Substitutions in a minibinder against a Paenibacillaceae N-acetyltransferase

The binder covered a surface of the target, an N-acetyltransferase from Paenibacillaceae, where short helices and loops adjoin several strands. This surface combined aromatic and aliphatic side chains with a pair of arginines. The 63-residue minibinder lay against it with its second and third helices and the loop between them.

Target sequence: MNVRFAVVEDMKQLESFFSKHITRENKAVYNEEFFCPLGLRAAVKRRSVVVMNREDIIIAAARIYLKKNGTISLYQFAVEEQYRHKNLMKYLLSQIGYPIFSACPSNLAFNNYYMDSKWSFVETKEGMNIWKLEPDLLSESTFPN

Starting binder sequence: SRFAARLEALGFSVDSPLVAYAVFMIDGLAEQEEADPDLTPEQKRQIREMYLALLKAAAELAQ

The two are predicted to dock like this:
Amino acid sequence: MNVRFAVVEDMKQLESFFSKHITRENKAVYNEEFFCPLGLRAAVKRRSVVVMNREDIIIAAARIYLKKNGTISLYQFAVEEQYRHKNLMKYLLSQIGYPIFSACPSNLAFNNYYMDSKWSFVETKEGMNIWKLEPDLLSESTFPN
Amino acid sequence: SRFAARLEALGFSVDSPLVAYAVFMIDGLAEQEEADPDLTPEQKRQIREMYLALLKAAAELAQ
């Protein structure tokens, strides 16, 4: 399995992947309302989309933003159904090499994902729980810095 | 938030946890596109309208 930045050639597969896996049935990730093909393509060009491939097939993907202070905000992610509950998203994100922050409304059931996946709780701020994932600094990184 | 204000102007409540989460996520995504020097003003406008349509759908589901 390879973790890498998405490229423009990935767009057809990515559009299908996000449309399929960001649905109401996937309560751990907010549904397909977050999907925007023009925004996704722009993010791919900005190198703000990370994918995990098994062979030539995308099995996990995330939209992120690297801030100037050396931290990453996680906005969207999805994992292929048969690979869920195997911590693939945590593995993908830990390969990026920066601390990752995600925010979730404090009364939303999706907070259980962060607890069960062993993200570190940071604080509740303005009704949002802030979760942190530290990078795996001992593994070979596919991302500079 | 630009999107929260637009939803309220259209008569949608933004108080539900799901709508609040959607607005938070979309604000973060849209901020990236707004700052993108490789996007034209028309492309930025189209992206904003797509994000608003997604938020309206989320707000309708929360009702």

All structures and effects on binding were estimates from a computational model, not measurements.

In the starting design, binder helix 2 placed P17 against target N107, L18 against L108, Y21 against P105 and L108, F24 against A103 and M128, and M25 against Y75. Binder L29 touched target R63, Y75 and Q76, while binder Q32, E33 and D36 made polar contacts with the target's arginine pair, R46 and R63. Helix 3 covered target F34 through G39. Each variant was made from, and compared with, the best design up to that point, called the reference. Substitutions always refer to the binder. Both chains had a glutamate at position 33, so these are distinguished throughout.

1. E33Y+L54Y was expected to weaken binding. In the reference, binder E33 on helix 2 formed salt bridges with target R46 and R63, and binder L54 on helix 3 rested against target F34 and F35. The variant could not be placed reliably on the target. Loss of the negative charge and added bulk at position 54 were both plausible causes, but they could not be separated. The starting design remained the reference.

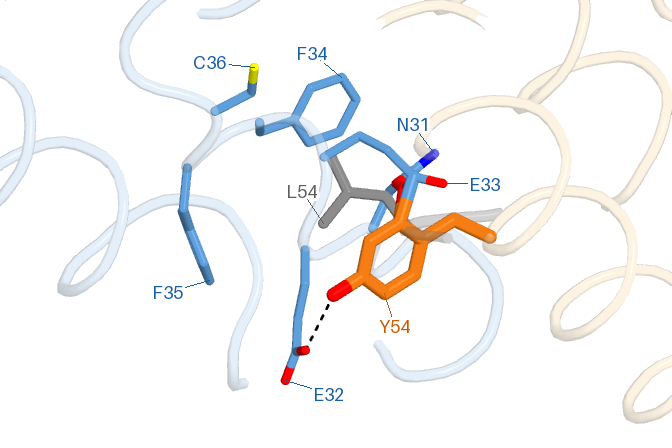
L54Y beside target E32, E33, F34 and F35, with the old side chain in gray, the new one in orange and target residues in blue. Only one of the repeated predictions is pictured each time, with dashes for its possible hydrogen bonds; the text follows the consensus of the predictions, so the two can differ.

2. The F24A variant was set against the reference, and its predicted binding was far inferior. Binder F24, on helix 2, had covered A103 and M128 on the target's strands. No dependable pose emerged for the variant, but a methyl group presumably could not fill the nonpolar space occupied by the ring. F24 was retained.

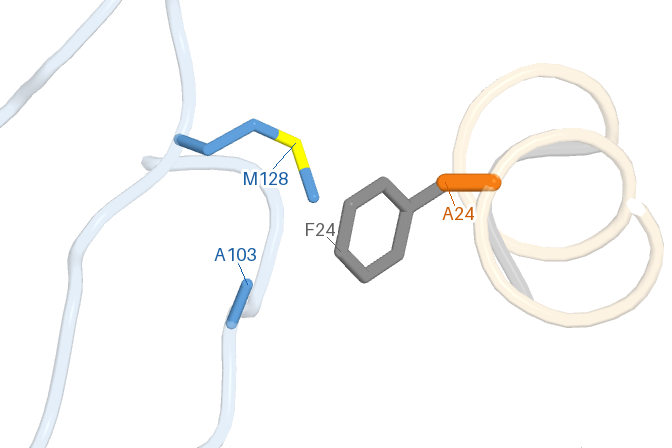
F24A near target A103 and M128, with the variant laid onto the reference pose.

3. With E33W, predicted binding weakened. Binder E33 had lain against target G39 and paired with both arginines, whereas the position of the tryptophan variant was uncertain. A large neutral ring cannot form salt bridges, so this basic part of the target probably preferred a carboxylate. The substitution was dropped.

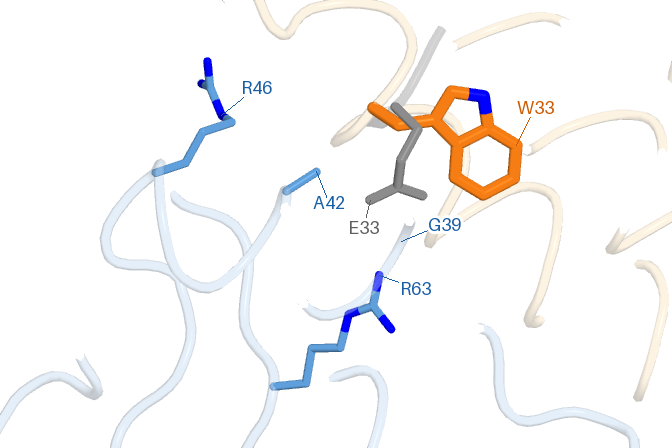
E33W with target G39, A42, R46 and R63.

4. The binder with A22W+Q46W was a much weaker predicted hit than the reference. Binder A22 on helix 2 had made no consistent target contact, and binder Q46 on helix 3 had only grazed target L38. The variant gave no trustworthy pose, and these sparse contacts did not explain the loss. Either tryptophan might have crowded the interface or disturbed the binder's fold. Neither was kept.

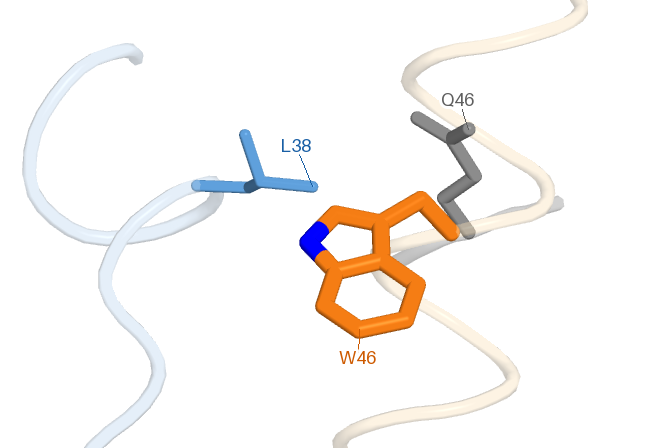
Q46W near target L38, with the variant superposed on the reference pose.

5. L29M+L54N was expected to improve binding greatly. On helix 2, M29 preserved the leucine's contacts with target R63, Y75 and Q76 and also reached target F34. On helix 3, N54 exchanged nonpolar contact with target F34 and F35 for a hydrogen bond to the backbone of target E32. The flexible, unbranched methionine may have fitted its site better, and the short amide may have suited the exposed backbone, although neither substitution was tested alone. Both were carried into the new reference.

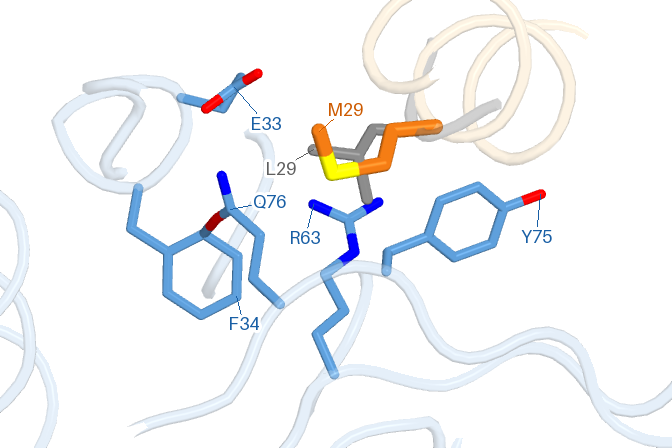
L29M among target F34, R63, Y75 and Q76.

6. Compared with the new reference, the M29Y variant showed far inferior computed binding. Binder M29 had sat among target F34, R63, Y75 and Q76, and with tyrosine there the complex was no longer well defined. A rigid ring was probably too wide for a space bounded by such large side chains. M29 stayed.

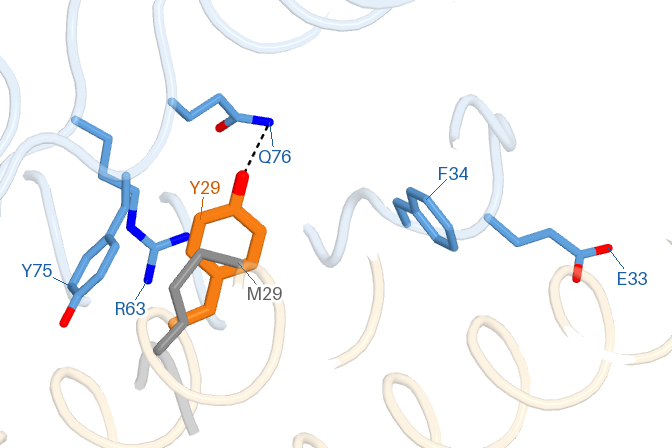
M29Y among target F34, R63, Y75 and Q76.

7. With L18R, modelled binding improved. Near the start of binder helix 2, the leucine had touched target L108. The arginine instead lay against target Y30 and formed a salt bridge with target E33. Its length and positive charge apparently let it engage an acidic partner that leucine could not use, outweighing the lost nonpolar contact. This variant became the reference.

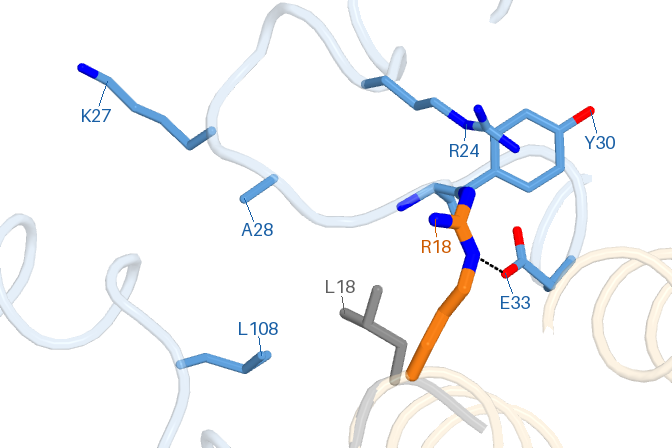
L18R with target Y30, E33 and L108.

8. The binder carrying R18Y+N54Q was predicted to be a much weaker hit than the reference. Y18 touched and hydrogen-bonded to target E33, but lacked the salt bridge and the contact with target Y30. In this reference, binder N54 touched target E33 and bonded to the backbone of target F35; Q54 did both and also reached target F34. Elsewhere, binder Q46 gained contact with target L38, and binder A22 lost contact with target E33. The missing charge pair was a plausible cause, but the longer amide could also have shifted the binder. Both substitutions were discarded.

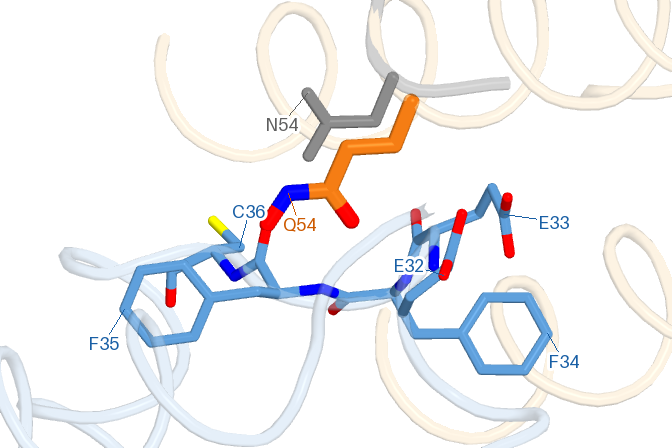
N54Q alongside target E33, F34 and F35.

9. Y51W was expected to improve binding. On binder helix 3, the tyrosine had contacted target C36 and hydrogen-bonded to target R63. Tryptophan gave up that bond and lay against both F34 and C36 of the target. Binder M29 also lost its contact with target F34, and binder E33 its salt bridge with target R46. The broader ring presumably covered the nonpolar patch well enough to offset these losses. W51 joined R18, M29 and N54 in the reference.

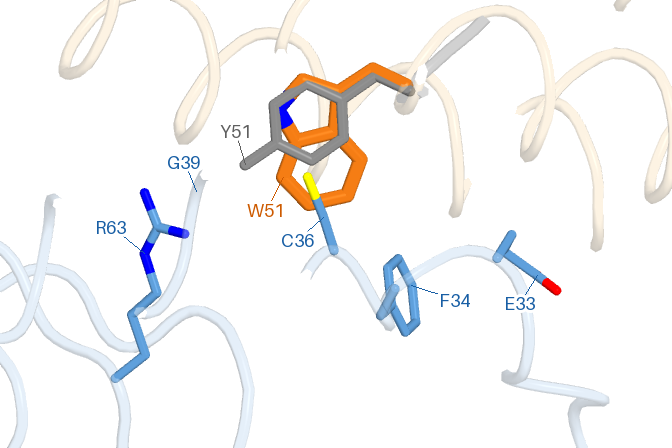
Y51W with target F34, C36 and R63.

10. The R18E variant was set against the reference, and its modelled binding proved inferior. The salt bridge from binder R18 to target E33 disappeared, and the glutamate lay against target L108, as the original leucine had. Like charges probably kept it away from target E33, which supported the view that arginine was useful for its positive charge. R18 was retained.

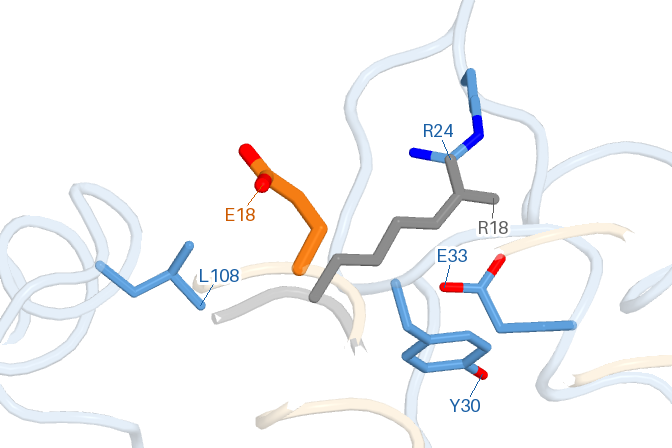
R18E with target R24, Y30, E33 and L108.

11. With M29G, predicted binding weakened sharply. Binder M29 had contacted target R63 and Y75 and made a hydrogen bond to R63 through its backbone. No reliable placement was obtained for the variant. Glycine could in principle make the same backbone bond, so the likelier causes were the vacated space and glycine's tendency to destabilize helices. Together with M29Y, this suggested a need for a side chain of intermediate size. The reference was unchanged.

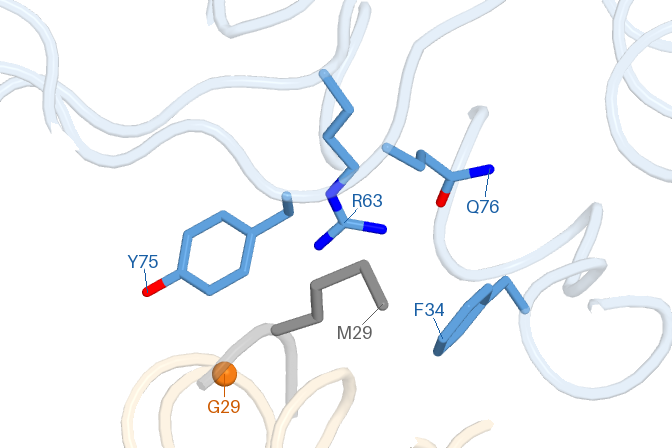
M29G near target F34, R63, Y75 and Q76, with the variant laid onto the reference pose.

12. The binder with E33F+W51Y was a far weaker computed hit than the reference. Binder E33 had touched target G39 and paired with target R63, whereas F33 made no lasting target contact. Y51 kept the contacts with target F34 and C36 and recovered its hydrogen bond to R63. Nearby, the backbone of binder G28 bonded to target Y75, binder E31 met target Y65, binder Q32 switched its hydrogen bond from target R46 to S48, and binder M50 left target P37. The new hydrogen bonds evidently did not compensate. Variants 3 and 9 suggested that both substitutions could have contributed, and neither was adopted.

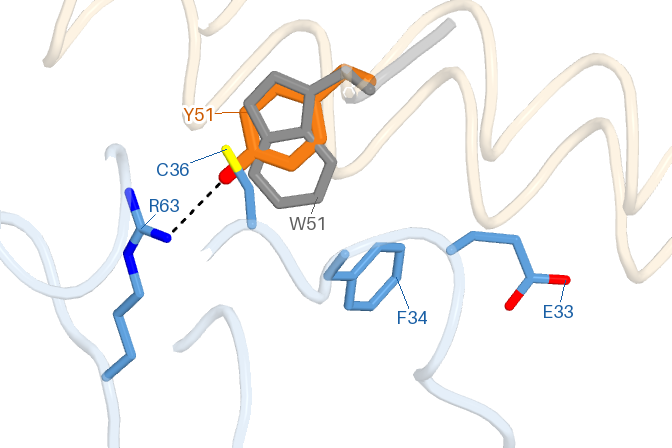
W51Y with target F34, C36 and R63.

13. I47R was expected to weaken binding severely. Binder I47, on helix 3, had rested on L38 and G39 of a target helix, and the variant had no well-supported pose. Glycine allows a close approach to the helix surface, which probably suited a compact nonpolar side chain better than a long charged one. I47 was kept.

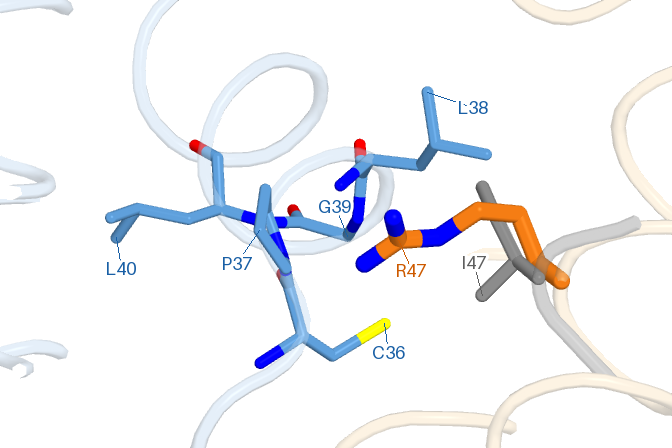
I47R near target C36, L38 and G39, with the variant superposed on the reference pose.

14. Set against the reference, the A58G variant was about equal in predicted binding. Binder A58 on helix 3 had contacted target E33, which the glycine only brushed. Binder M29 regained contact with target F34, and binder E33 its salt bridge with target R46. Either the methyl group contributed little or these small changes balanced. With no clear gain, A58 remained.

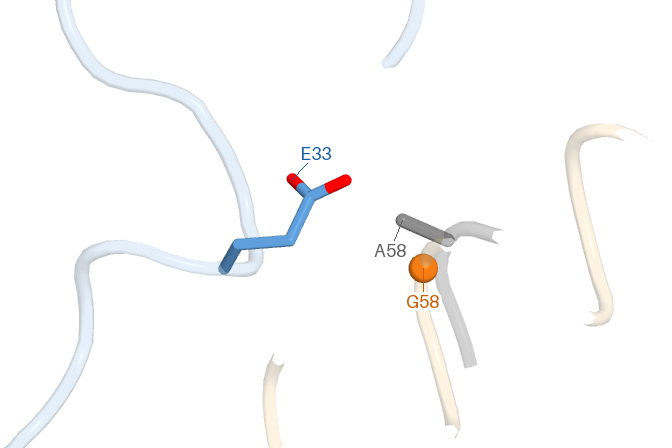
A58G beside target E33.

15. With M25L, computed binding weakened. Both side chains at this helix 2 position contacted target F34 and Y75, so the direct partners did not explain the result. Nearby, binder Y21 lost target F34 and gained C104, and binder A22 lost target E33. The branched leucine may have seated the helix a little differently, loosening its neighbors. M25 was retained.

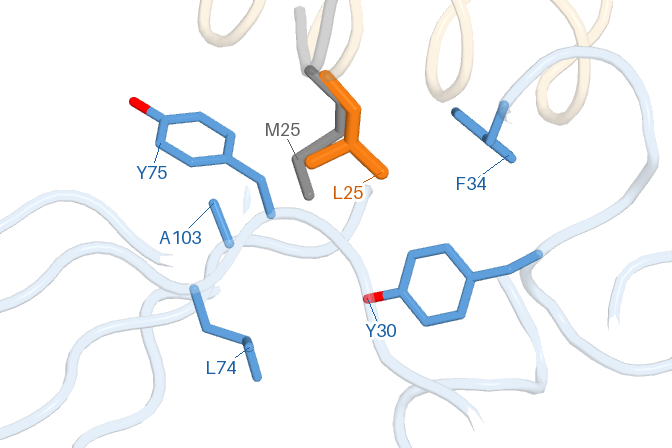
M25L among target F34, L74, Y75 and A103.

16. The binder with N54E was predicted to be a much weaker hit than the reference. Binder N54 had touched target E33 and hydrogen-bonded to the backbone of target E33 and F35. The glutamate lay against F35 and kept only that backbone bond, while forming a salt bridge with target R24. Binder L61 also reached R24 and binder E33 paired again with target R46, but binder P17 and A22 lost target N107 and E33, respectively. A carboxylate cannot donate a hydrogen bond as an amide can, and its charge may have been unwelcome near target E32 and E33. Its extra length may also have mattered. Despite the added salt bridges, the variant was not carried forward.

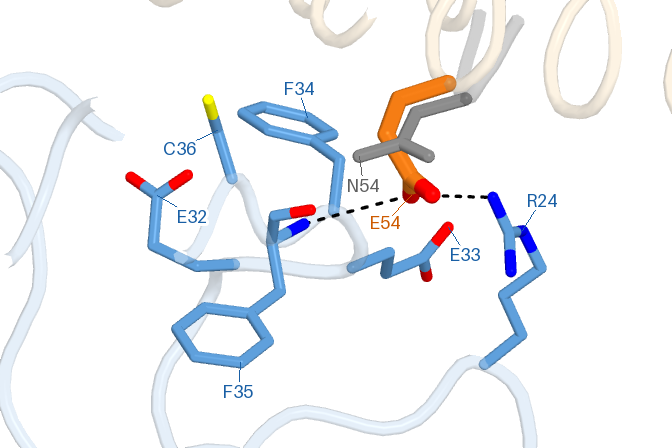
N54E with target R24, E32, E33 and F35.

The best design overall was variant 9, which differed from the start by L18R+L29M+Y51W+L54N. Its predicted binding was far better than that of the starting design, and its interface was modelled with confidence.

Final binder sequence: SRFAARLEALGFSVDSPRVAYAVFMIDGMAEQEEADPDLTPEQKRQIREMWLANLKAAAELAQ

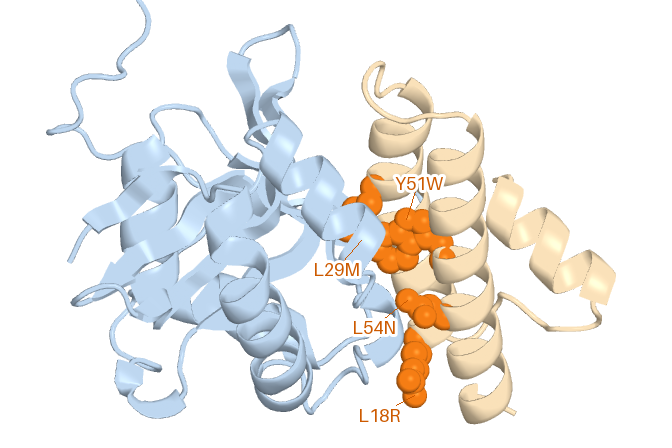
The whole final complex, with the target in pale blue, the binder in pale orange and the side chains of L18R+L29M+Y51W+L54N as orange spheres.

Overall, the predictions favored a closely fitted nonpolar center. On binder helix 2, this meant an aromatic ring at position 24 over target A103 and M128, and flexible methionines at 25 and 29 against target Y75. Methionine outperformed leucine directly at 25, whereas at 29 that comparison was made only together with L54N. On helix 3, the preferred residues were a compact hydrophobe at 47 against target L38 and G39, and tryptophan at 51 over target F34 and C36.

Around this center, the predictions favored polar groups matched to particular partners: arginine at binder position 18 for target E33, glutamate at binder position 33 for target R63, and a short neutral amide at 54 for the backbone of target E33 and F35. Binder Y21, Q32, D36 and M50 also lined the interface but were not varied, and position 58 tolerated glycine.

The predictions disfavored removing most or all of the side chain at 24 or 29, placing rings at 29 or 33, acids at 18 or 54, or arginine at 47, and introducing tryptophans at 22 and 46 together. Additional hydrogen bonds or salt bridges did not ensure better predicted binding when they came at the expense of established contacts.